Designing a minibinder for a bacterial cupin domain-containing protein

Target sequence: MGVRPGTFLDDSEEIGPVVTRHADSSPTVTFTSHLTDNNSHMDFSSLAARKAGRNMEPFLIDIKPVTETENYSSHEGEEFLFVLEGAIVVHYGKERYELQKGDSIYYDSIVNHLVTAGGNSTAKILGIVYSPA

Starting binder: SMTIEEIKEKVVEAFRKNKGDDELTFEFLGKRYVVRSSEEMRRAVDSMSDKEFLRVSRMLLTVIEHF

Structure prediction before any mutation:
């Protein structure tokens, strides 16, 4: 009984390590959420899409200012956010945390939370999500 | 553990619950998906092979459920 290693999975997933280089032109998996009426709200670029067996989902996330949103999230897991550019507001339960470049927050994502841009320009963050199985 | 079909159902229901009429666009394996409803999400995930879907499913759930 032979196993043909790598015949159908090796090109897109790797055991590791996975290096993601800023200068690479290679595509990564990206997501864009749009609020009603057209405008992109958040852009996600995966930093580890090729890593097999990962327990964390690291993204670079651009967060655009929006007029209003009440799309709170709640899910088992943990989230870590680090502000790379601009500012964000993290609404967590009934609390509000303003974060600037260089600030970070770590929270249990089961508590209702919402992340918005803290000013009139796009914020950029590193977001890491752990979702238990 | 979940079957592939159960994971697909989880993704479709997560979109219905968390996104409503909002649009999610994603690019994966050289294909672009534009999803505006749970019905469109169902069609998107059914259009993928099982291997393709499993590769994107965790990221998709994360984006839908956590943001």
């Amino acid at each position: 009984m032979g196993v043909r290693p790598g015949t159908f999975l090796d090109d897109s997933e790797e055991i590791g390590p996975v290096v993601t280089r800023h200068a690479d032109s290679s595509p990564t998996v990206t997501f864009t959420s749009h609020l009603t009426d057209n405008n992109s709200h958040m852009d996600f670029s995966s930093l580890a899409a090729r890593k097999a067996g990962r327990n964390m989902e690291p993204f670079l996330i651009d967060i655009k200012p929006v007029t209003e949103t009440e799309n709170y999230s709640s899910h088992e897991g943990e989230e870590f956010l680090f502000v790379l550019e601009g500012a964000i507001v993290v609404h967590y339960g009934k609390e509000r945390y303003e974060l600037q470049k260089g600030d970070s927050i770590y929270y249990d994502s089961i508590v209702n939370h919402l992340v918005t841009a803290g000013g009139n320009s796009t914020a950029k963050i590193l977001g890491i999500v752990y979702s238990p199985a | 553990s979940m079957t592939i079909e159960e994971i697909k159902e989880k993704v479709v229901e997560a979109f219905r619950k968390n996104k409503g009429d909002d649009e999610l666009t994603f690019e994966f394996l050289g294909k672009r998906y534009v999803v505006r409803s749970s019905e469109e999400m169902r069609r998107a995930v059914d259009s993928m092979s099982d291997k393709e879907f499993l590769r994107v499913s965790r990221m998709l759930l994360t984006v839908i459920e956590h943001f």

All structures and binding outcomes here are computed predictions, not experimental measurements.

1. With the starting binder as the template, what is the binding consequence of K51→A + T62→M? Predicted binding is greatly reduced. Binder K51 only grazes the target, whereas T62 rests against target E57, F59 and V129. Methionine trades F59 for target S131, and binder H66 loses its hydrogen bond to that serine, suggesting crowding.

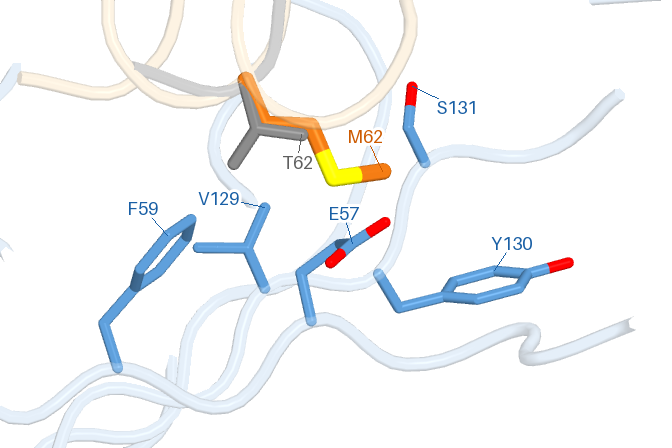
T62→M near target E57, F59, V129 and S131, with the old side chain gray, the new one orange and target residues blue. Here and below, any dashes link polar atoms that lie close in one sampled model; the text counts only contacts that most of the models share.

2. Does R58→M + F67→W improve on the template? No, predicted binding declines. Tryptophan reaches additional nonpolar target residues, but methionine cannot keep the arginine's salt bridge to target E57 or its hydrogen bond to the S131 backbone. These polar losses may outweigh the extra packing.

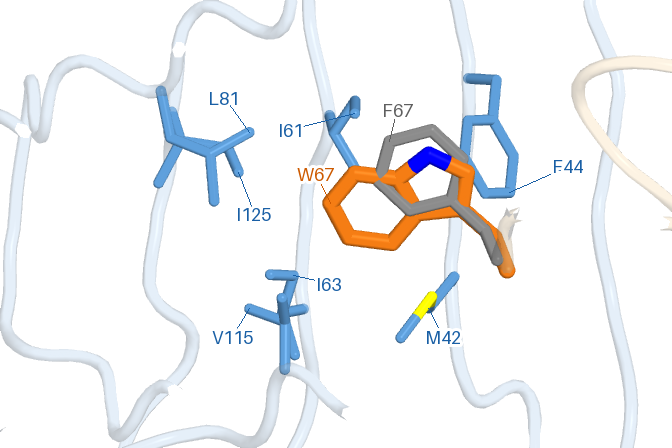
F67→W among target M42, F44, I61, L81 and V115.

3. What is the net effect of F26→L + E27→D + R55→M + M59→K? A large loss in predicted binding. The binder cannot be placed reliably, so no new contacts explain it. One suspect is the charge replacing binder M59, which lies against nonpolar target V29, F31, A49 and F59.

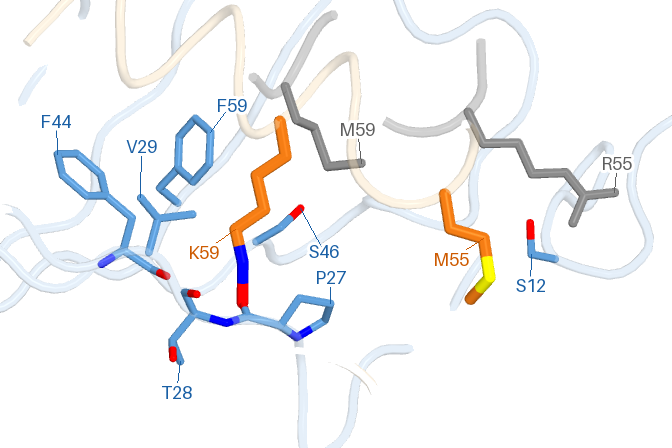
M59→K + R55→M with target S12, V29, F44 and F59.

4. Does E23→T + F26→L gain or lose affinity? It gains predicted affinity and becomes the template. The binder's strand slides by two residues: the backbone at position 23 pairs with target T32 instead of H34. Binder position 26 leaves target F31, which binder K19 and L24 now cover. This alignment may fit better, though neither replacement can be credited alone.

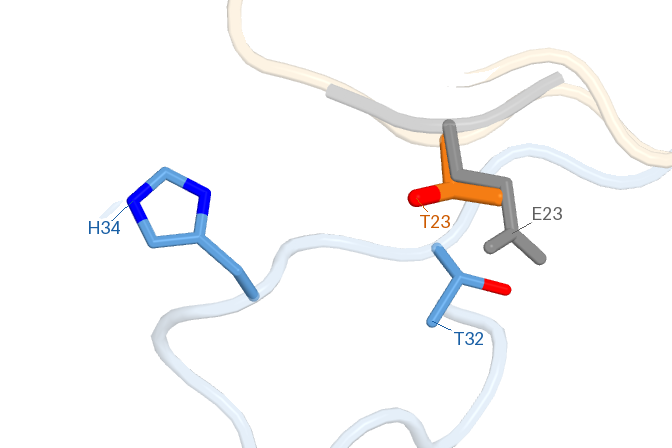
E23→T beside target T32 and H34.

5. What does D22→E + V63→F do to binding? Modelled binding falls sharply. Binder E22 gains hydrogen bonds to target S33 and N71, but F63 loses valine's contacts with target V29 and F59, and the strand slips back to its earlier alignment. The ring may be too bulky for the template's pose.

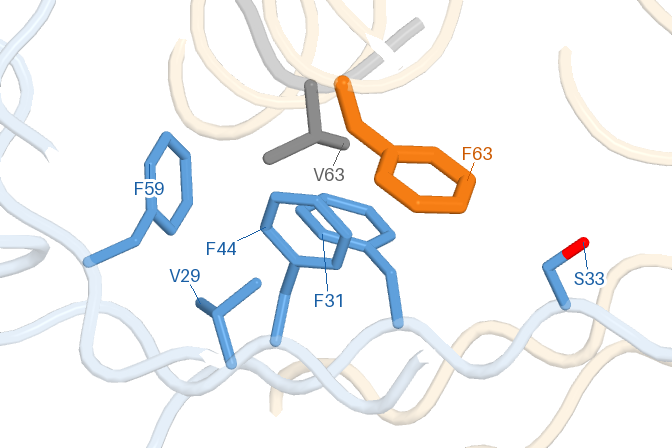
V63→F among target V29, F31, F44 and F59.

6. Is binding improved by G20→P + E27→N + V63→I + E65→Y? Yes, predicted binding improves, and this design becomes the template. Binder N27 adds a hydrogen bond to target T28, while I63 keeps valine's partners, target V29, F31, F44 and F59, perhaps filling the space better. Binder Y65 lies against target H75 without glutamate's hydrogen bond, and proline may stiffen the binder's loop. Their contributions cannot be separated.

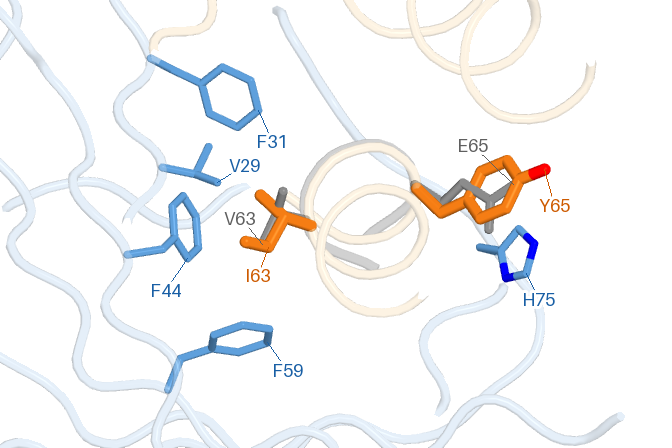
V63→I + E65→Y with target V29, F31, F44, F59 and H75.

7. What net change follows K51→L + R55→N + Y65→L + F67→I? A large predicted loss of binding. Binder F67 nestles among target M42, F44, I61, L81 and V129, whereas isoleucine reaches only F44 and V115. Underfilling this hydrophobic pocket is a plausible cause.

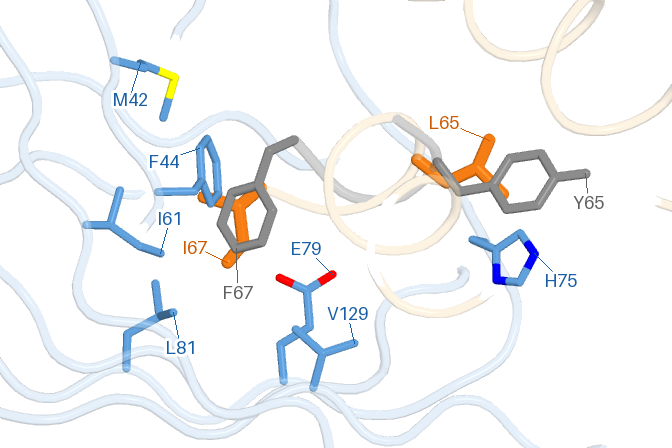
F67→I + Y65→L with target M42, F44, I61, H75 and L81.

8. Does affinity rise or fall with D21→G + R55→E? Neither: predicted affinity is about the same, and the template stays. Binder position 21 holds target H34 through its backbone, which glycine can also do. Binder E55 merely brushes target S12, where arginine sits closely, suggesting that this contact matters little.

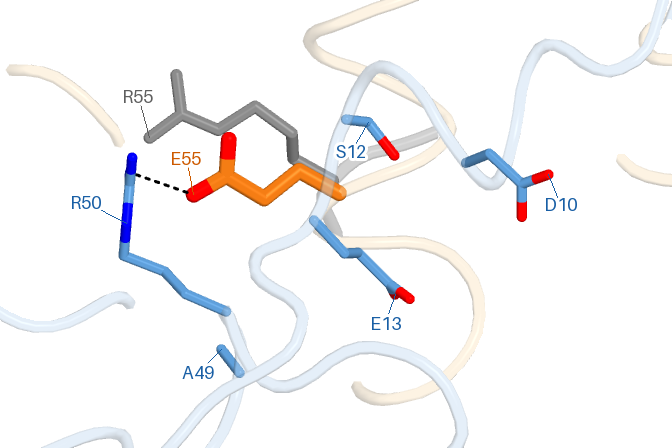
R55→E near target S12, A49 and R50.

9. How does binding respond to D21→E + L24→S + I63→V + F67→W? It is predicted to be much weaker. The smaller side chains at binder positions 24 and 63 both lose target V29, and position 21 loses its backbone pairing with target H34. Tryptophan's new hydrogen bond to target E79 apparently cannot compensate.

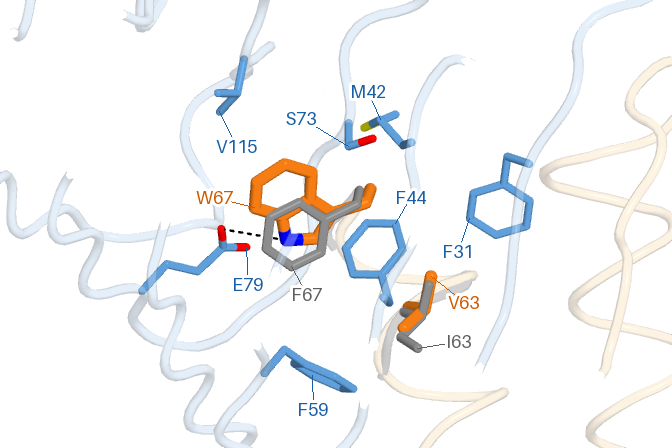
F67→W + I63→V with target F31, M42, F44, F59 and E79.

10. Does K19→R + R55→K + I64→T + Y65→S bind better than the template? No, computed binding declines steeply, despite a new salt bridge from binder K55 to target D10. Binder V56 loses target P27, but the contacts hardly explain so large a drop. Threonine and serine may make the binder's helix less stable.

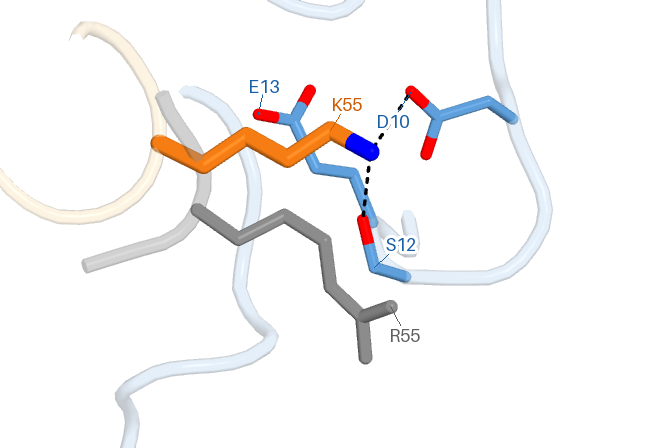
R55→K beside target D10, S12 and E13.

11. What is the overall effect of H66→Y + F67→H? A net loss in predicted binding. In the template, H66 hydrogen-bonds to target H75, E79, S109 and S131. Tyrosine abandons this network for the hydrophobic pocket that binder F67 vacates, while the new histidine moves to target N71, Y72 and S73. The original arrangement seems to match the neighboring polar and nonpolar sites better.

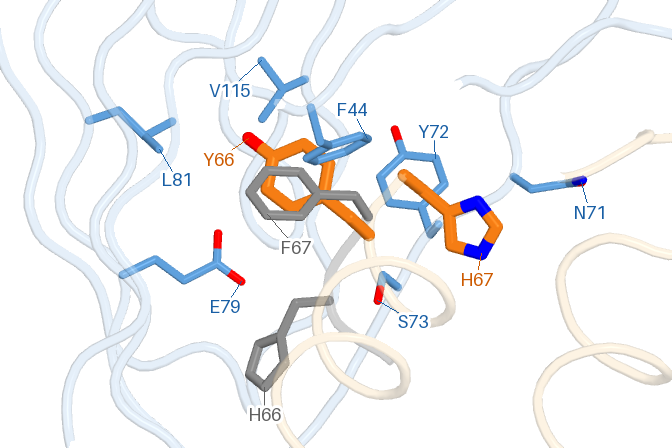
H66→Y + F67→H with target F44, N71, Y72, S73, E79 and V115.

12. Is affinity gained or lost with R58→N + F67→I? Much of the predicted affinity is lost. Asparagine offers target E57 a hydrogen bond in place of a salt bridge, and isoleucine loses target I61, L81 and V129. Both the missing charge and the shallower packing probably contribute.

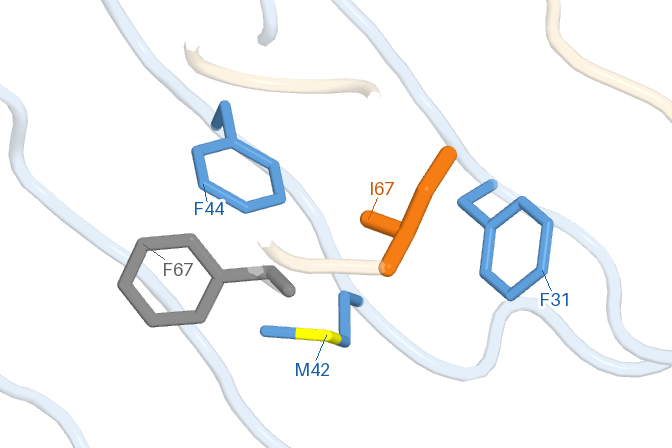
F67→I near target F31, M42 and F44, with the old binder laid onto the new pose.

13. What follows for binding from F28→L + R58→H + I63→R + I64→V? A severe reduction is predicted. Binder R63 makes no lasting contact, V64 moves onto target F31 and F59, and the strand changes alignment. The salt bridge to target E57 also disappears. The cost of burying a charge in a nonpolar patch may drive the shift.

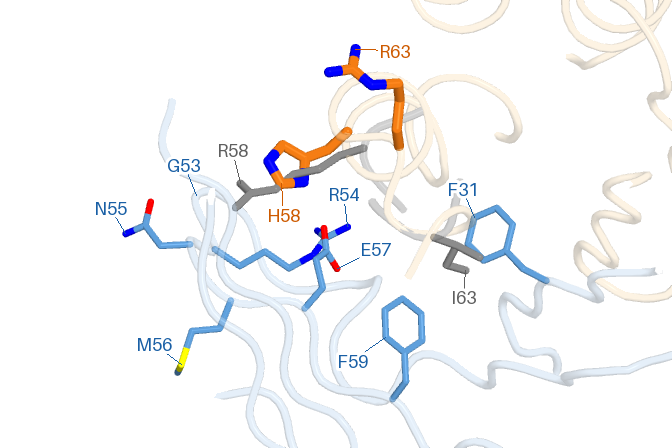
R58→H + I63→R with target F31, R54, E57 and F59.

14. Compared with the template, does P20→S + N27→Y + I63→W + Y65→Q improve binding? No, modelled binding is far weaker. Glutamine gains a hydrogen bond to target H75, but tyrosine loses the side-chain bond to target T28, and tryptophan misses target F59. Binder K19 and L24 also leave target F31, perhaps displaced by the bulky tryptophan.

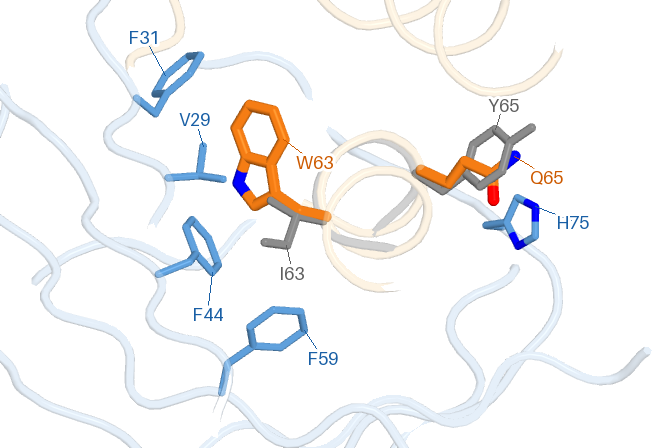
I63→W + Y65→Q with target V29, F31, F44, F59 and H75.

15. What is the net result of T23→Y + L26→N + R55→L + I63→L? A large loss in computed binding. Binder Y23 leans on target H34 and L35 but gives up backbone pairing with T32. Binder L63 loses target V29, and binder F28 and V56 leave target P27. The new side-chain contacts seem a poor exchange for a well-seated strand.

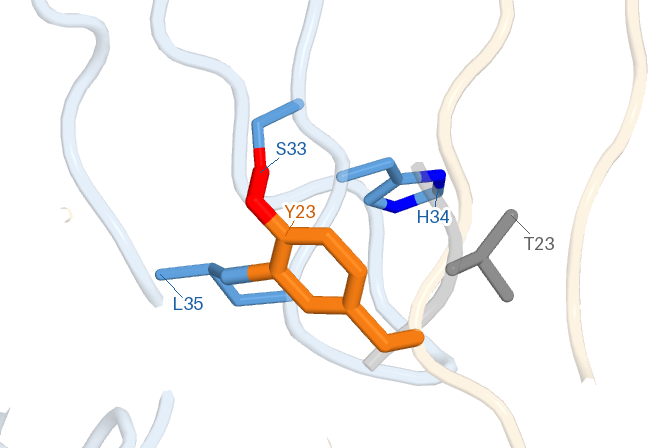
T23→Y near target S33, H34 and L35, with the old binder laid onto the new pose.

16. Does P20→E + I63→L + Y65→F + F67→W gain or lose affinity? It loses predicted affinity heavily. The replacements at 63, 65 and 67 keep most of their partners, so local contacts explain little. Farther off, binder N27 loses its side-chain bond to target T28, and binder F28 and V56 lose target P27, hinting that altered shapes at one end loosen the other.

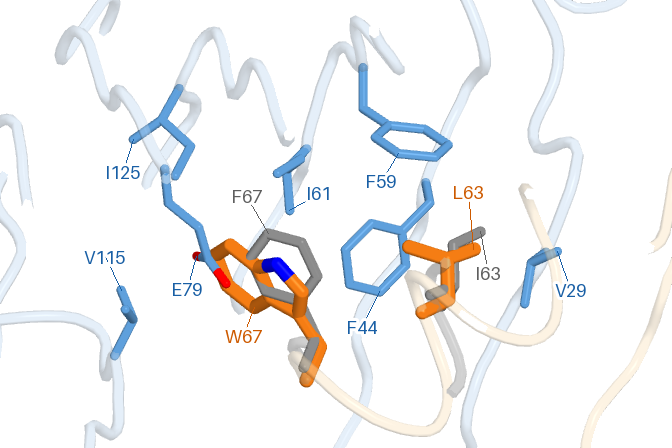
F67→W + I63→L with target V29, F44, F59, I61 and V115.

The best overall is design 6, predicted to bind far better than the starting binder. It carries G20→P + E23→T + F26→L + E27→N + V63→I + E65→Y.

Final binder: SMTIEEIKEKVVEAFRKNKPDDTLTLNFLGKRYVVRSSEEMRRAVDSMSDKEFLRVSRMLLTIIYHF

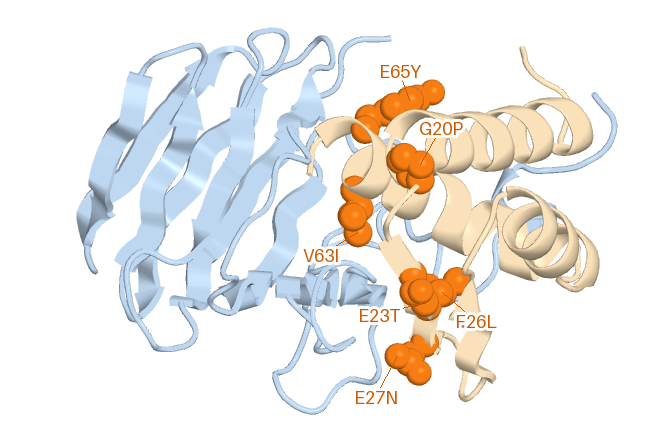
The final complex, with the target pale blue, the binder pale orange and side chains that differ from the start as orange spheres.

The predictions favor a binder that grips this target with both a strand and a helix, although the preference at each position is inferred from grouped replacements. The backbones of binder positions 21, 23, 25 and 27 pair with target H34, T32, T30 and T28. Leucine at binder position 24 covers target V29 and F31, and asparagine at 27 adds a hydrogen bond.

Along the binder's helix and tip, the favored side chains are arginine at 58 for target E57, a compact threonine at 62, and isoleucine at 63 for target V29, F31, F44 and F59. Tyrosine at 65 rests on target H75, histidine at 66 serves the polar cluster around target E79, and phenylalanine at 67 fills the hydrophobic pocket. Position 55 appears more tolerant.

The predictions argue against charges at binder positions 59 and 63, aromatic bulk at 63, and replacing R58, H66 or F67. They also discourage adding peripheral contacts at the expense of strand pairing or nonpolar packing.